# Reshaping a nanobody's interface with TcrA

The target was the transcriptional regulatory protein TcrA from Gimesia panareensis, possibly a single domain of it.

Target sequence: MTTKNNQRPLSKLDDYRVLLVEDDPDSQRQITHYLEQAGANVFVVDNGQAAINMALEATQNGFQFEIILMDIEMPGLTGFEAASQLRSEGYKGNIIAFTAYEEKYCREQSLRAGCDEFISKLANRETILEVIRNHSFQQYLKQRMNRVAKTFFNLD

Starting nanobody: EVQLQASGGGFVQPGGSLRLSCAASGSTSGLYYVGWFRQAPGKEREFVSAIPWNGDDRSYYADSVKGRFTISRDNSKNTVYLQMNSLRAEDTATYYCAPLGGSYPRGGYGYWGQGTQVTVSS

The predicted pose of the binder on its target:
């Protein structure tokens, strides 16, 4: 009890399974480091098709990612196209767009493609971790509230 | 294209140990991760462990096997191993190794094969 009042909480991703989709090796290494220091288990692929394959194969075999962190600017199949294809294949997991482009334009395009949120690559470590953590918590609350609404109001 | 072949299963008593092997043949250039999966009769296939094919050897484990199983890699033999210790009846299953994530079409990358049977019985 008292220890919680005397310490600021740190952003934590303990036991989160994260799929990082990033084609730049330096960015792969930096972001993996941030996520692993926060406790996450990070899988890395470097293109959109590999991201689709990994996410769908994992789900089919009982291995679910809490978050896909999807770089939008990739050669070949773009991150927007990968997210859209995942949704058309029925993928229900969290997809967060991750890009260096200006926030407003890319956020609108990301949501249109089926991403749940957007993070700028220019954000600092703590911001990246907090968005990932808050999104996962909000998804949990959303699912719980949907169950309550179905029970109390007989809604889908 | 890569082919992964699991072997090393057998019969063991509870508390015993086995070491499974996953030998890679063919081209491994598009191989991101090798995963171990298992399927008991009447149950869905479930994830056991994974290791990157290249780079560091940081590994991941399902909660049910943490502390008992260890995945490892020997690149000189193109082989991934699963050391299974403190085996329990619930570990009884067919074990498969398979690629996770690739740039190929899924049907043309990673053959699941027949797997290798592990039976834990007193």

Residues are numbered sequentially along each chain, not by an antibody scheme. Every structure here was modeled, and every binding outcome is a prediction rather than a measurement.

The site centered on a hydrophobic patch formed by the target's strand residue F43, helix residue M54 and loop residue F63. Around it lay polar target residues, including E36, D46, N47, N53, E57 and N61. The nanobody met this surface with all three CDR loops and part of its framework. Each mutant was made from, and compared with, the best design so far, called the parent.

## The hydrophobic patch and its strand

Following L100→W in CDR3, the target was predicted to be bound better than by the parent. Leucine had touched only the target's M54. Tryptophan reached F43, M54, E57, A58 and F63 and hydrogen-bonded to the M54 backbone. Its broad ring probably filled the patch more completely, outweighing a lost contact between binder A50 and target F43. This mutant became the parent.

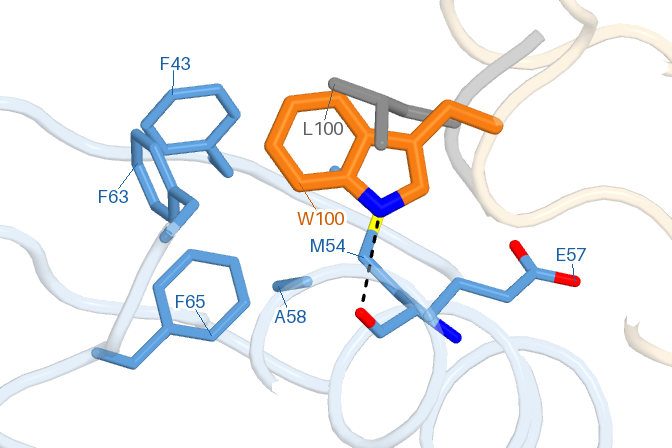
L100→W near target F43, M54 and F63, with the old side chain gray, the new one orange and target residues blue. The close-ups each come from a single predicted structure, whose polar contacts are dashed; the discussion ignores those that don't recur across predictions.

With Y33→F in CDR1, the modeled association seemed to deteriorate. Phenylalanine still lay against the target's F43 and M54, but tyrosine's hydrogen bond to the V44 backbone was gone. The two side chains differ only by a hydroxyl, so that bond was the likely reason to keep Y33.

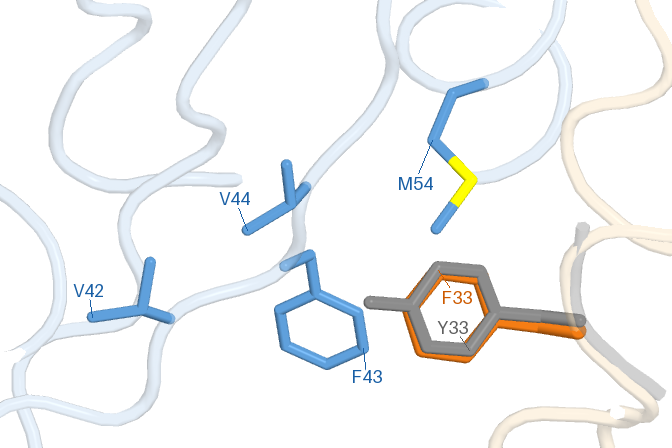
Y33→F beside target V42, F43, V44 and M54.

The mutant combining P52→F in CDR2 with W100→L was predicted to bind less strongly than the parent. Position 52 had no lasting target contact with either side chain, while leucine at 100 again reached only the target's M54. Binder R58 also lost its packing and salt bridge with target E36. Uncovering the patch was a plausible cause, though the two swaps were not separated here. Neither was kept.

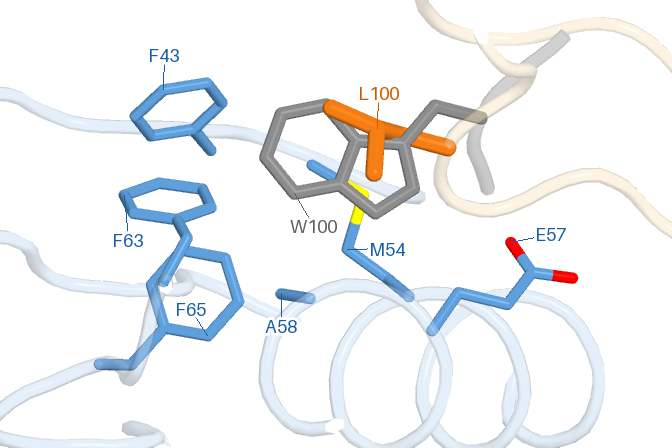
W100→L against target F43, M54, F63 and F65.

For Y33→L together with R106→L in CDR3, predicted binding moved sharply downward. In the parent, Y33 had supplied its ring contacts and hydrogen bond, while R106 had rested on the target's L56 and formed a salt bridge with E89. Leucine can make neither polar interaction. However, the mutant could not be placed reliably on the target, so its contacts were unknown, and it was dropped.

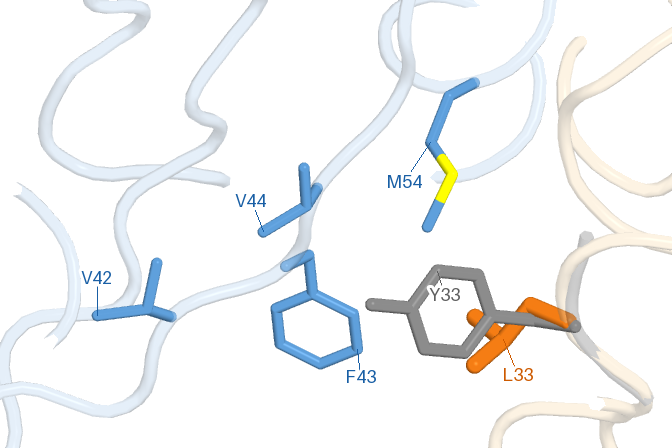
Y33→L, laid onto the parent's pose, near target F43, V44 and M54.

## Along the helix and beside the patch

Pairing G101→L with Y104→L within CDR3 strongly disfavored predicted binding. The backbone of G101 had hydrogen-bonded to the target's E57, whereas Y104 had only grazed N53 and E57. No dependable arrangement emerged for the mutant. Glycine may have let the loop lie close to the helix, but this pair alone could not establish that. The parent stayed.

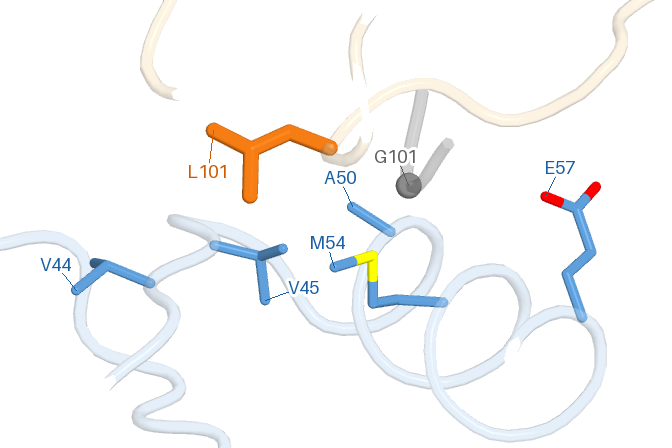
G101→L near target A50, M54 and E57.

After A50→F in CDR2 and W100→I, the target was expected to be bound about as well as by the parent. Isoleucine touched only the target's M54, but the new phenylalanine pressed against F43 and F63, where alanine had merely brushed F43. A ring supplied from CDR2 may have made up for the ring removed from CDR3. With no clear gain, the pair was not adopted.

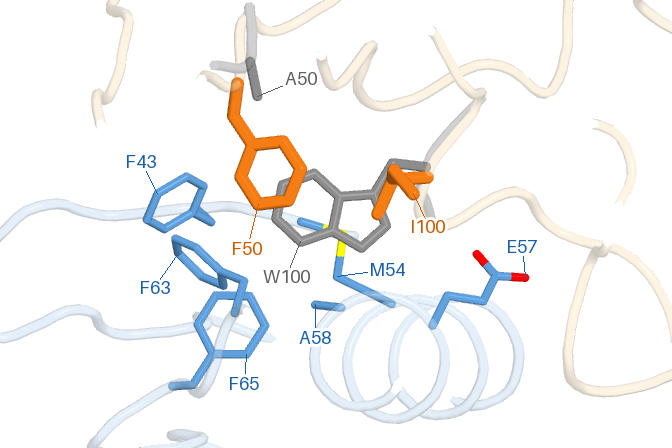
W100→I and A50→F around target F43, M54 and F63.

With the binder's A50→F alone, the computed association appeared to weaken. F50 again reached the target's F43 and F63, while framework residue R45 lost a hydrogen bond to target N61. With W100 still present, two large rings may have competed for one patch, which illustrates how a swap's value can depend on its neighbors. Alanine was retained.

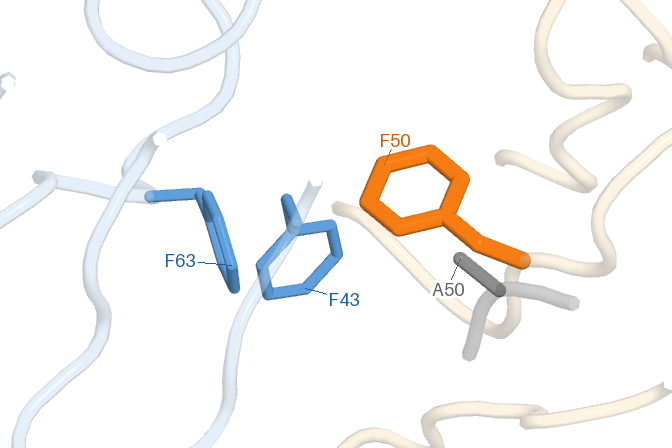
Binder A50→F beside target F43 and F63.

Assessed on its own, G101→L gave a mutant predicted to bind far less strongly than the parent. Glycine's backbone had bonded to the target's E57, and with leucine the complex had no trustworthy geometry. This swap was thus enough for a large loss without any change at 104. A bulky side chain probably crowded the helix or prevented a backbone shape open to glycine, and G101 stayed.

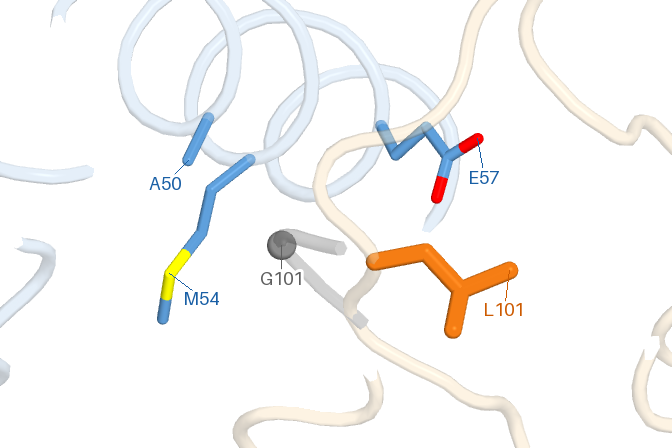
G101→L alongside target A50, M54 and E57.

For S103→N with Y104→F in CDR3, predicted binding showed no clear shift. Before and after, position 103 only skimmed the target's N53, and position 104 skimmed N53 and E57. Such marginal contacts apparently tolerated modest changes, including the loss of a tyrosine hydroxyl, which had been costly at 33. The parent was unchanged.

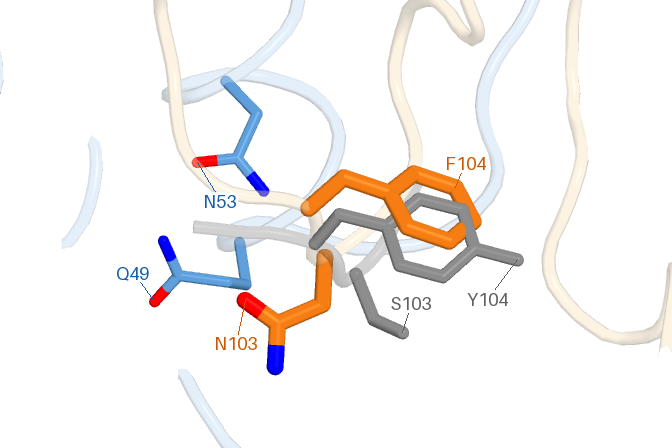
S103→N and Y104→F near target Q49 and N53.

## The strand and the polar rim

Introducing Y33→F along with P99→E in CDR3 heavily disfavored modeled binding. P99 had made only glancing contact with the target's E57, and the mutant's position on the target was uncertain. Beyond the missing hydroxyl at 33, glutamate might have repelled E57 or loosened a loop that proline had stiffened. Both swaps were discarded.

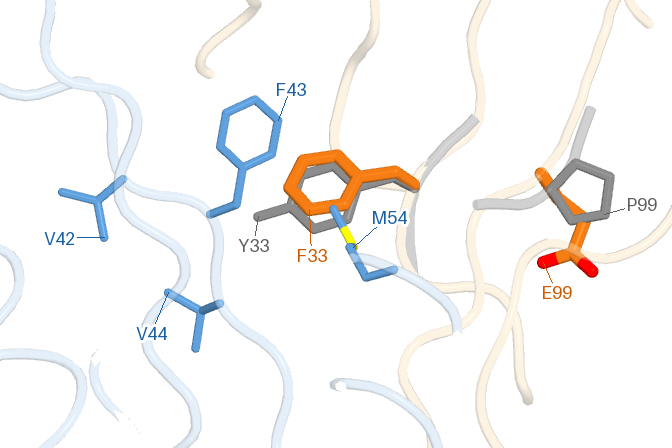
Y33→F and P99→E, laid onto the parent's pose, near target F43, V44 and M54.

Following R58→Y in CDR2 and R106→G, the target was predicted to be bound worse than by the parent. Tyrosine lay against the target's T32 and E36 but could not replace arginine's salt bridge to E36. Glycine at 106 gave up the contacts with target L56 and E89. Losing two charge pairs probably hurt, although each one's share was unknown. Both arginines stayed.

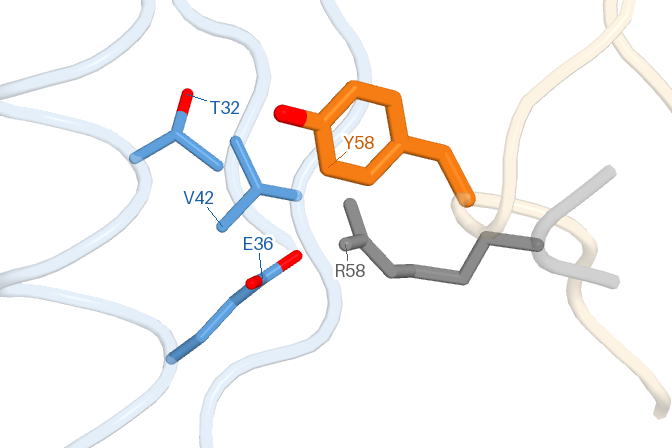
R58→Y beside target T32, E36 and V42.

With Y33→R and the CDR3 swap Y111→V, the modeled association seemed to deteriorate greatly. Y111 had made no consistent target contact, and the mutant yielded no reliable complex to inspect. A charged, flexible arginine seemed ill suited to tyrosine's place against target F43 and M54, though valine could also have disturbed the loop. The pair was dropped.

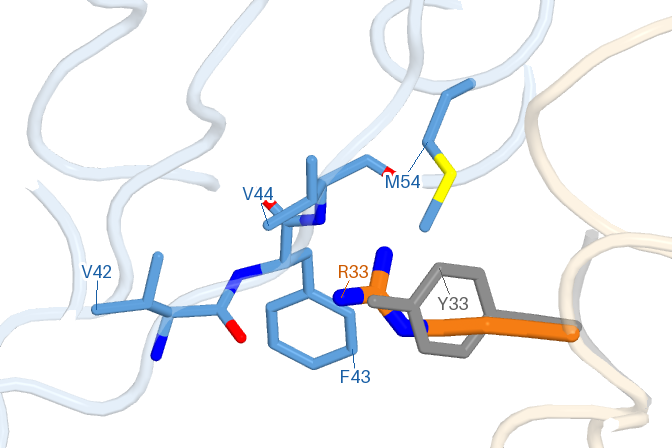
Y33→R, laid onto the parent's pose, near target F43, V44 and M54.

The mutant carrying R58→N and G101→K was expected to bind far less strongly than the parent. Its placement was unresolved, so only the old contacts offered clues. Asparagine lacked the charge that had paired with target E36, and lysine added bulk where glycine's backbone had approached target E57. The loss fitted the leucine results at 101, without isolating either swap. Neither was carried forward.

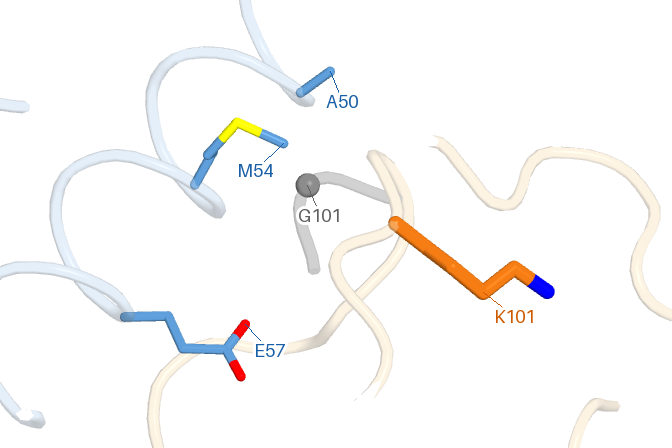
G101→K near target A50, M54 and E57.

For R58→K together with G102→A in CDR3, predicted binding moved upward. Lysine preserved the packing and salt bridge with target E36, and alanine preserved the backbone hydrogen bond to target N53. The unchanged contacts did not explain the gain. Alanine may have steadied the loop, but either swap could have been responsible. Both entered the new parent.

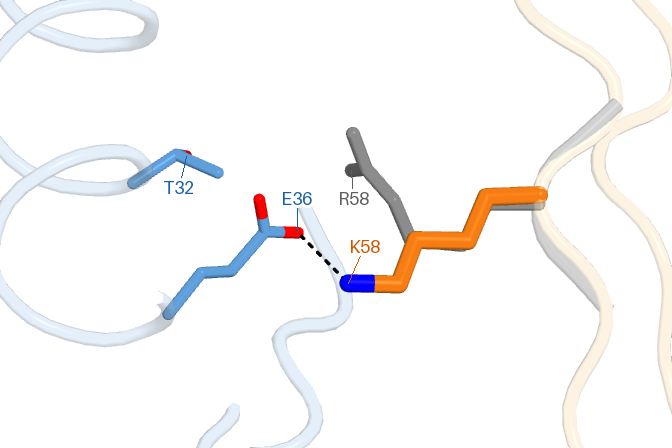
R58→K beside target T32 and E36.

## Across the CDR3 face

Combining S103→T and Y109→R within CDR3 favored predicted binding. Serine had scarcely reached the target's N53, whereas threonine, with its extra methyl group, settled against target Q49 and A50. Position 109 had no persistent target contact before or after, and binder R106 lost its salt bridge to target E89. The new packing was a plausible source of the gain, though an indirect effect of R109 remained possible. This mutant became the parent.

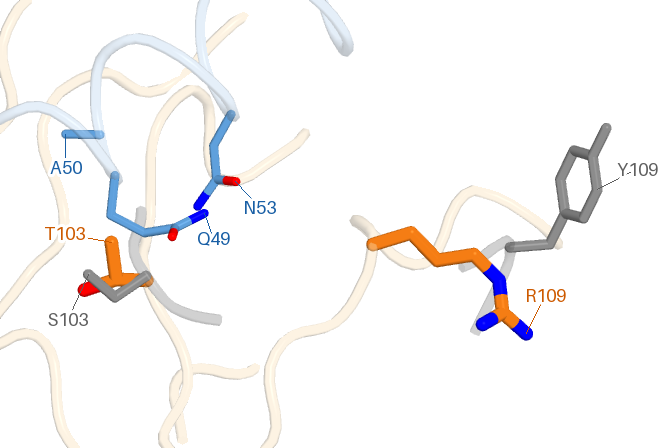
S103→T and Y109→R, with the old binder laid onto the new pose, near target Q49, A50 and N53.

After W100→L alone, the target was expected to be bound less well than by this parent. Tryptophan had covered the target's F43, M54, A58, F63 and F65 and bonded to the M54 backbone. Leucine kept only the packing against M54, and a regained contact between binder A50 and target F43 evidently did not compensate. The large ring still appeared to matter, and W100 stayed.

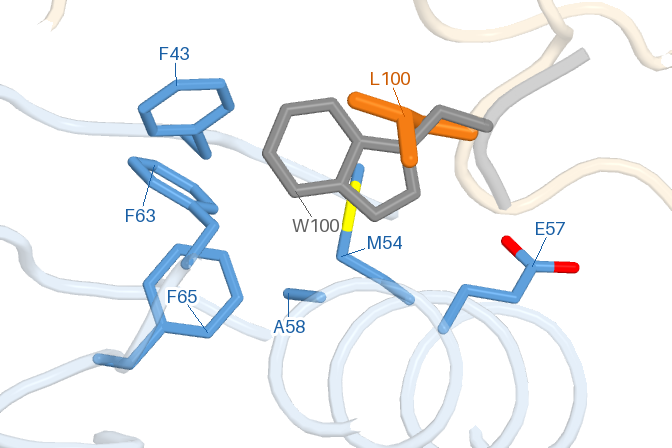
W100→L among target F43, M54, A58, F63 and F65.

With K58→L and the CDR3 swap G110→Q, the computed association seemed to worsen markedly. Leucine lost the salt bridge and hardly reached target E36, while glutamine leaned on target E57, which glycine had only grazed. Binder F47 and Y104 gained hydrogen bonds to target N61 and E57, respectively, but T103 lost its packing against target Q49 and A50. The missing charge pair and a shifted CDR3 may have outweighed the new contacts. Neither swap was kept.

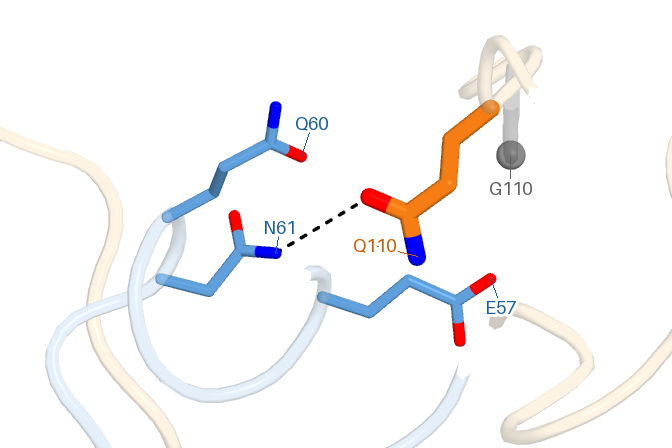
G110→Q near target E57, Q60 and N61.

## The whole interface

The best design carried R58→K, L100→W, G102→A, S103→T and Y109→R. It was predicted to bind far better than the starting nanobody, and its interface was modeled with confidence.

Final nanobody: EVQLQASGGGFVQPGGSLRLSCAASGSTSGLYYVGWFRQAPGKEREFVSAIPWNGDDKSYYADSVKGRFTISRDNSKNTVYLQMNSLRAEDTATYYCAPWGATYPRGGRGYWGQGTQVTVSS

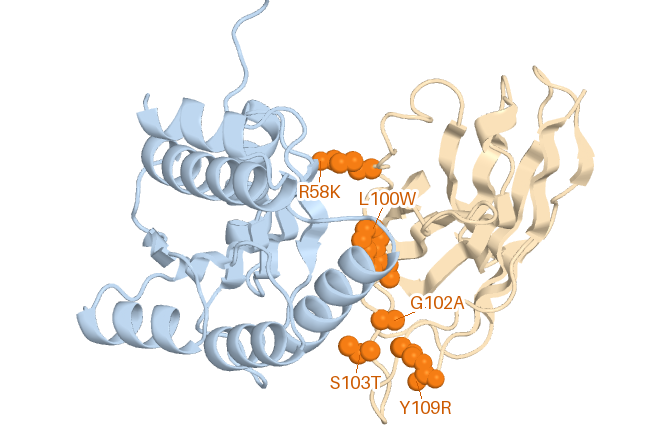
The final complex, with the target pale blue, the binder pale orange and side chains that differ from the start as orange spheres.

For this target, the predictions favored a binder with tryptophan at 100 to cover the hydrophobic patch, tyrosine at 33 to combine ring packing with a bond to the strand, and glycine at 101 beside the helix. Evidence from paired swaps also pointed to a positive side chain at 58 facing target E36, and to small residues such as alanine at 102 and threonine at 103. Binder Y32 and framework residues F37, R45, F47, Y60 and W112 completed the interface but were never varied.

The predictions argued against bulk at 101, removing the hydroxyl at 33, shrinking 100 without otherwise covering the patch, and adding a second ring at binder position 50 while W100 was present. Every mutant that removed the charge at 58 also fared worse in the models, although each carried a second swap.